Researcher: The target is a tetratricopeptide repeat protein from Paenibacillus: MDGEIQIQKAYESILSNDFEGAIEWFEKAIEAEPDNASYHYKLSFTYARNIKISKALQHAETASTLEPDNETYLYHLTTLKAKALVAEADKYLQQTVEQFQTAVALLKQAAALDPLSVEAQVGLAAAYAGIDDYSSALVAVKEALRLNPQHELAAAMLKQYRKRLR

The starting minibinder is: MSEERRRFERRVFRAIKRIVRRLRRIKRRSPGDERIERAYQAELRFLADFVLDLWKQGLISDEAYFLMIQLLAAASSGDDEEAERILAL

The predicted pose of the binder on its target:
Amino acid sequence: MDGEIQIQKAYESILSNDFEGAIEWFEKAIEAEPDNASYHYKLSFTYARNIKISKALQHAETASTLEPDNETYLYHLTTLKAKALVAEADKYLQQTVEQFQTAVALLKQAAALDPLSVEAQVGLAAAYAGIDDYSSALVAVKEALRLNPQHELAAAMLKQYRKRLR
Amino acid sequence: MSEERRRFERRVFRAIKRIVRRLRRIKRRSPGDERIERAYQAELRFLADFVLDLWKQGLISDEAYFLMIQLLAAASSGDDEEAERILAL
């Protein structure tokens, strides 16, 4: 039994903006062929679009385990790991120096995994500002603007943090 | 091809163009940065695989597929003239 009918129905659900339905159809395709890496990859991608990062990671890891030489699956997994680190760091963008230091560590790791992540750099700038390290915050803000010159929050951060460095 | 599919195809092409514009600007602002170059090429390969899968599933037309692949290839090879031509469509 192959899962091609289920995959077709999953994409029909996506065309109708029914992402929960698409997930159910991809899961049925996996029931039919549990070791099909492509099905895990597609489910992972759909979970990621639906902001279910933890489940997206599980299936991205499965796809990469099943086909470890597949560069597309590895790239997808790596970018999901960066997104998970950014989301985790958000818990630490709080009021204490220890929390801001934790956010710095997570966001540096995210930026290393995904050099194109504007979110990692914006978060890193905020975390550095939280520990009064405006020199490092400005470096991160400038990196965010190099990646997206139209980023409104980063532009505001640049102006604000320059004042604090003096 | 249904109106749902035509709307989806237009959304995809618009998204691909937006992403390619962003990537090309990052590359131009990052001369000699090997980390950025590797990420740039990896993203273009990811997008090409994504567009191919949509075409295999019948979700985009042959014409849209061909244009999107031409754009991604031009961006990958540094063919700025061809990339700008397609981005202007």

Where do they meet?

Modeller: The binder's first helix touches target L15, L116 and L147, and the following loop meets target R146. Its second helix lies across target Y75, F45, Y41 and Y11. All structures and binding outcomes here are computed, not measured.

Researcher: True or false: with binder substitutions E4D and D33S, binding weakens.

Modeller: True, it is predicted to weaken greatly. Binder E4 grazes target L15 and S16, while loop residue D33 forms a salt bridge with target R146. Serine lacks that charge, but the mutant has no reliable pose, and either substitution could be responsible.

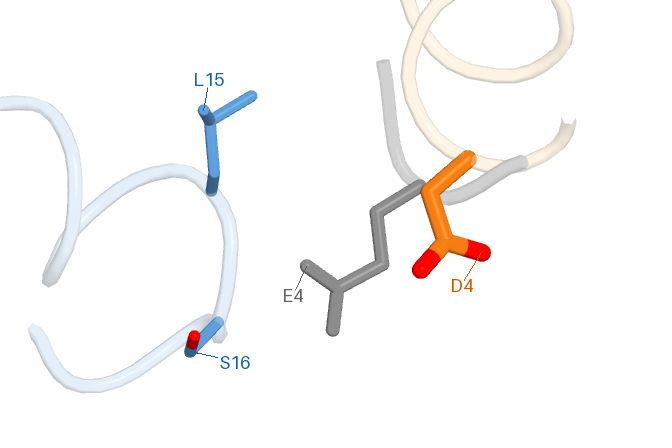
E4D overlaid on the earlier pose near target L15 and S16, with the old side chain gray, the new orange and target residues blue. Here and below, any dashes link polar atoms that lie close in one sampled model; the description keeps to bonds found in a majority of the models.

Researcher: How do R5Q and L23T affect the bound state?

Modeller: The prediction is strong destabilisation. In the first helix, R5 rests against target L15 and L23 brushes target L116. Both replacements offer less nonpolar surface, a possible cause, though no dependable pose emerges.

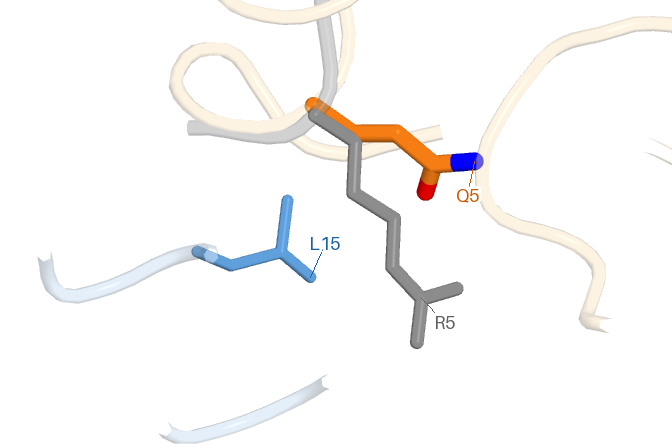
R5Q overlaid on the earlier pose beside target L15.

Researcher: Should I expect E4S, F8T and I26A to change binding?

Modeller: Yes, for the worse, by prediction. Binder T8 still touches target L15, but S4 makes no lasting contact, and A26 scarcely reaches target L116 and L147, which isoleucine covers. Other contacts shift, and binder D33 loses its salt bridge.

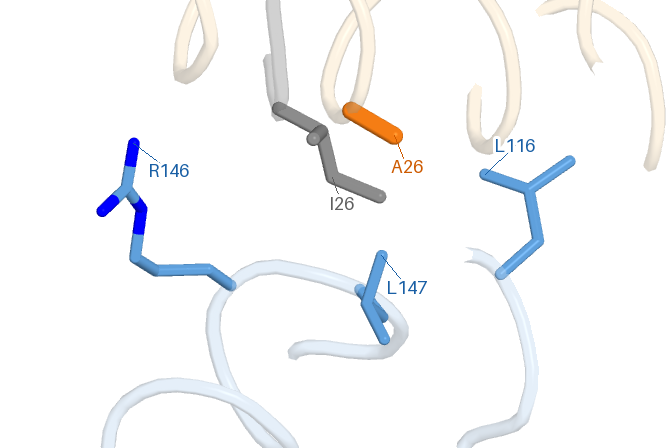
I26A beside target L116, R146 and L147.

Researcher: Would I26Q alone give a firmer hold?

Modeller: No, a much weaker one is predicted, with no trustworthy pose. This isolates binder position 26: a polar amide probably suits the two target leucines poorly.

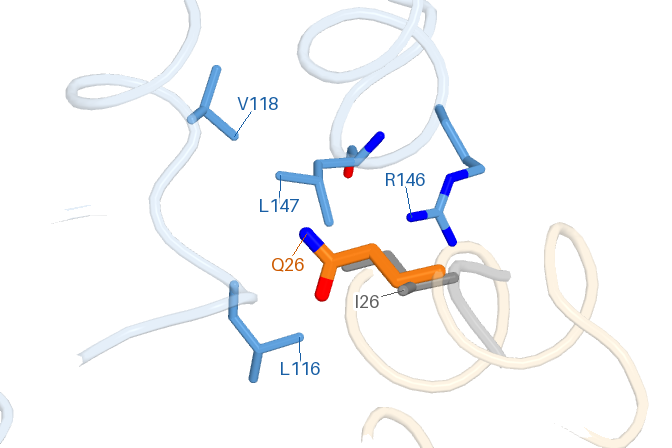
I26Q overlaid on the earlier pose near target L116, V118, R146 and L147.

Researcher: True or false: F46Q with D53A binds less well than the incumbent.

Modeller: True, in the prediction. In the second helix, F46 nestles among target Y41, F45, T72, Y75 and H76, while D53 hydrogen-bonds to target Y11 and pairs with K42. Neither replacement keeps a steady contact, and the binder sits differently.

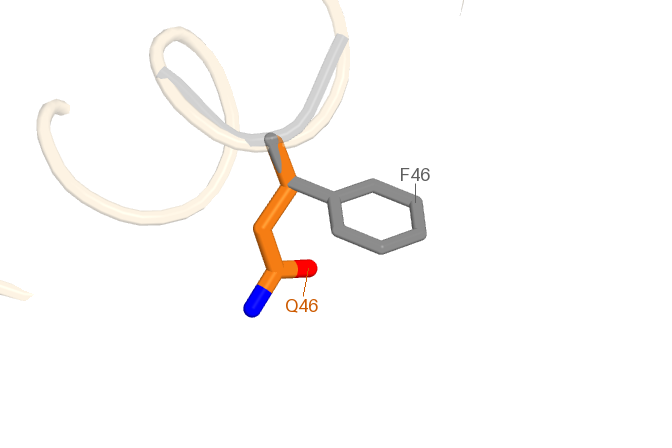
F46Q with the old binder overlaid on the new pose and no target residue close enough to draw.

Researcher: What do D49H and D53W do to the bound state?

Modeller: They are predicted to destabilise it severely, leaving no credible pose. Binder D49 originally hydrogen-bonds to target T72. Tryptophan cannot reproduce the D53 salt bridge, which may matter, but the two effects are inseparable.

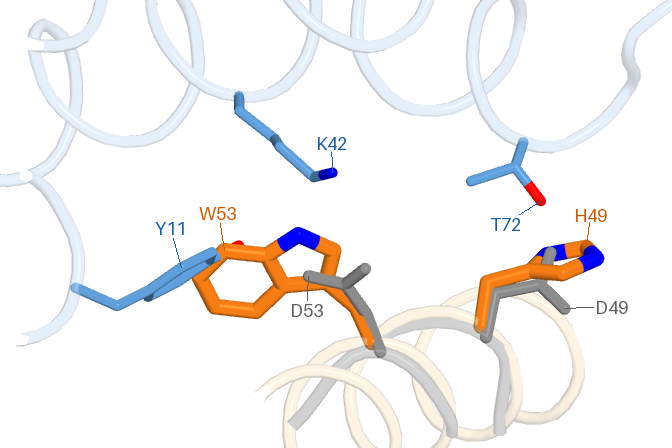
D53W and D49H overlaid on the earlier pose near target Y11, K42 and T72.

Researcher: Do E4Q and I26A leave binding intact?

Modeller: No, predicted binding falls sharply, and the pose is uncertain. Alanine again removes bulk facing target L116 and L147, though losing the charge at binder position 4 could also contribute.

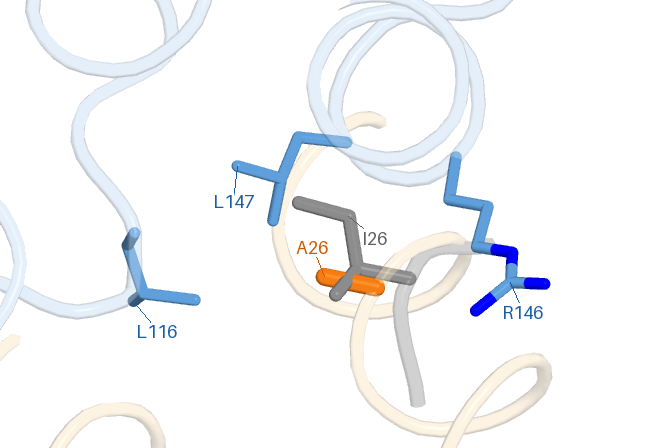
I26A near target L116, R146 and L147.

Researcher: Would D49Y hold the target more firmly?

Modeller: Yes, the prediction is firmer, so it becomes the incumbent. The binder gives up its hydrogen bond to target T72, but tyrosine lies against both T72 and Y41. That added aromatic packing probably outweighs the loss.

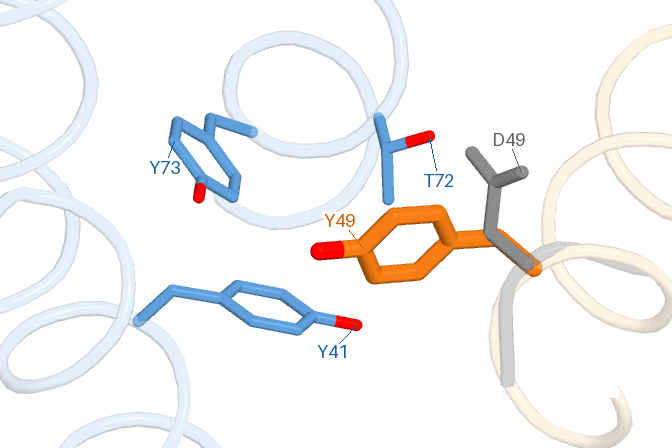
D49Y beside target Y41, T72 and Y73.

Researcher: True or false: adding E4Q and Q57R weakens binding.

Modeller: True, and heavily, according to the prediction. In the incumbent, binder E4 touches target L15 and hydrogen-bonds to the S16 backbone, while binder Q57 leans on target Y11. Arginine might be repelled by nearby target K42, but without a reliable pose that is conjecture.

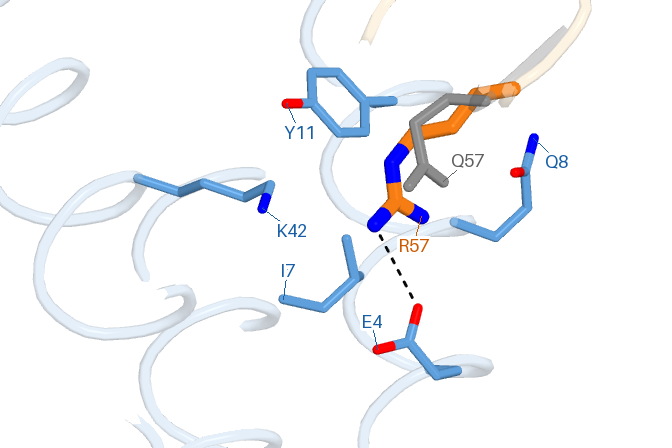
Q57R near target E4, I7, Q8, Y11 and K42.

Researcher: How would you characterise A39S with Q57Y?

Modeller: The modelled bound state is greatly stabilised, and both carry forward. In the second helix, S39 keeps alanine's contact with target L116 but loses P115. Binder Y57 spreads beyond target Y11 to E4, I7, Q8 and K42, hydrogen-bonding to E4 and, through its backbone, Q8. Binder Y49 also gains a hydrogen bond to target Y73. The broad reach of Y57 is a plausible explanation, though it is not isolated.

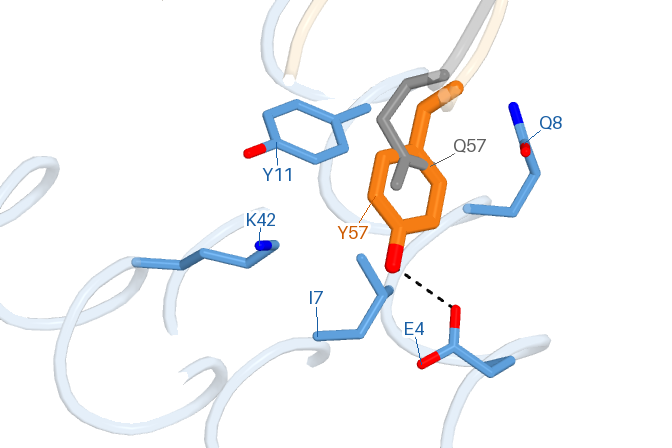
Q57Y beside target E4, I7, Q8, Y11 and K42.

Researcher: Should I expect S39V and E43W to change binding?

Modeller: Yes, it is predicted to get far worse. Binder V39 adds contacts with target Y75 and P115, and W43 hydrogen-bonds and packs with Y75 as glutamate does. Elsewhere, the binder loses the D33 salt bridge, I36's contact with target P115 and F46's with Y75. The extra bulk may disturb how the helix sits.

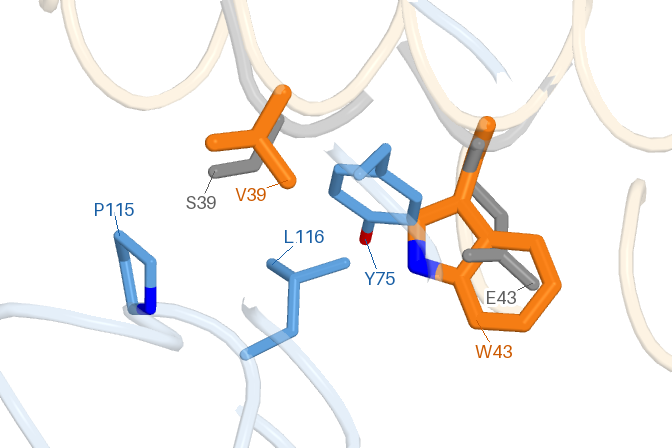
S39V and E43W beside target Y75, P115 and L116.

Researcher: Would R25Q, F46L and L54Y give a firmer hold?

Modeller: Yes, a firmer one is predicted, making this the incumbent. Binder position 25 has no steady contact either way. L46 retains only target F45 and Y75, while Y54 reaches target Y11, which leucine does not. Binder E4 gains a hydrogen bond to target S16, and binder R11 to L15 and N17. Binder R22 loses its bond to target L116, and Y49 leaves T72 and Y73. No single substitution can take the credit.

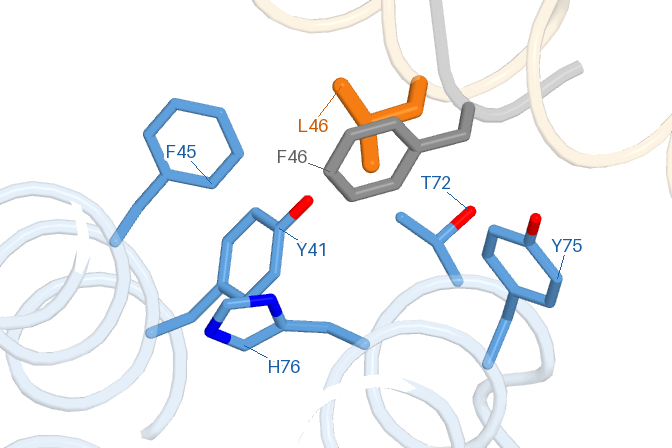
F46L among target Y41, F45, T72, Y75 and H76.

Researcher: True or false: E4D, F8L and I26K weaken binding.

Modeller: True, by a large predicted margin. The pose changes, and these three binder positions lose hold of target L15, S16, L116 and L147. Charged lysine is probably a poor partner for leucines, though the shorter acid and missing ring may also count.

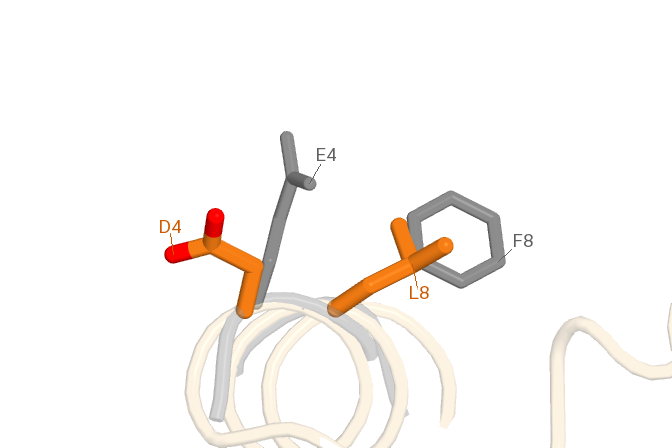
E4D and F8L with the old binder overlaid on the new pose and no target residue close enough to draw.

Researcher: What is the impact of A15E and R22Q?

Modeller: The computed bound state is essentially unaltered, so the incumbent stays. Neither first-helix position touches the target consistently, before or after.

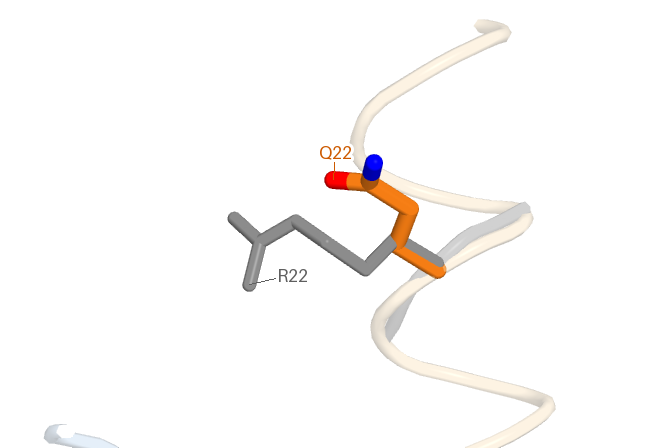
R22Q, with no target residue close enough to draw.

Researcher: Does R5K leave binding intact?

Modeller: Yes, predicted binding is about the same, and the incumbent stays. Lysine keeps the contact with target L15 but drops arginine's salt bridge to target E12, and binder R11 loses its bond to the L15 backbone. Those two links appear dispensable.

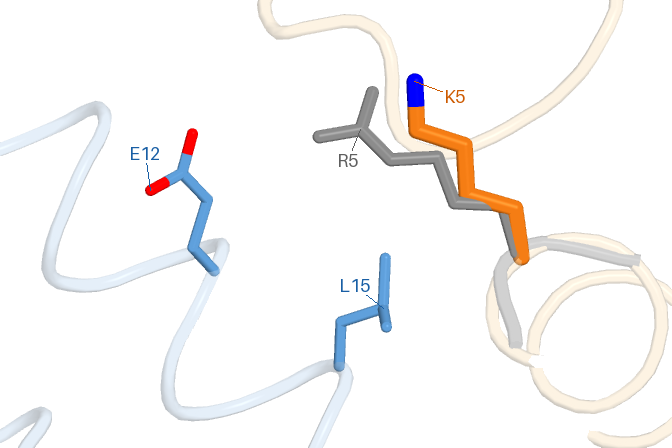
R5K beside target E12 and L15.

Researcher: Which design is best overall?

Modeller: The one with R25Q, A39S, F46L, D49Y, L54Y and Q57Y, confidently posed and predicted to bind far better than the start: MSEERRRFERRVFRAIKRIVRRLRQIKRRSPGDERIERSYQAELRLLAYFVLDYWKYGLISDEAYFLMIQLLAAASSGDDEEAERILAL

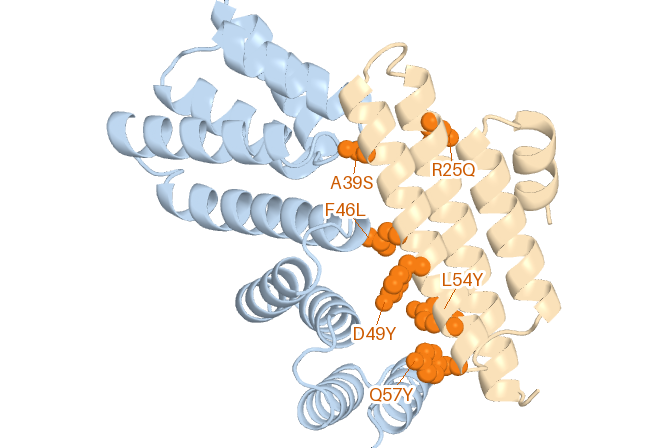
The final complex, target pale blue and binder pale orange, with substituted side chains as orange spheres.

Researcher: What does this target want from a binder?

Modeller: The predictions favor a hydrophobic side chain at binder position 26, against target L116 and L147, and tyrosine at 49, against target Y41. Each rests on a single substitution.

Combined changes suggest the rest: tyrosines at binder 54 and 57 around target Y11, a nonpolar residue at 46 against target F45 and Y75, and aspartates at 33 and 53 for target R146 and K42. Near target L15, they favor keeping binder E4 and F8, with arginine or lysine at 5. Avoid small or polar residues at 26, removing those two aspartates, and enlarging 39 and 43 together.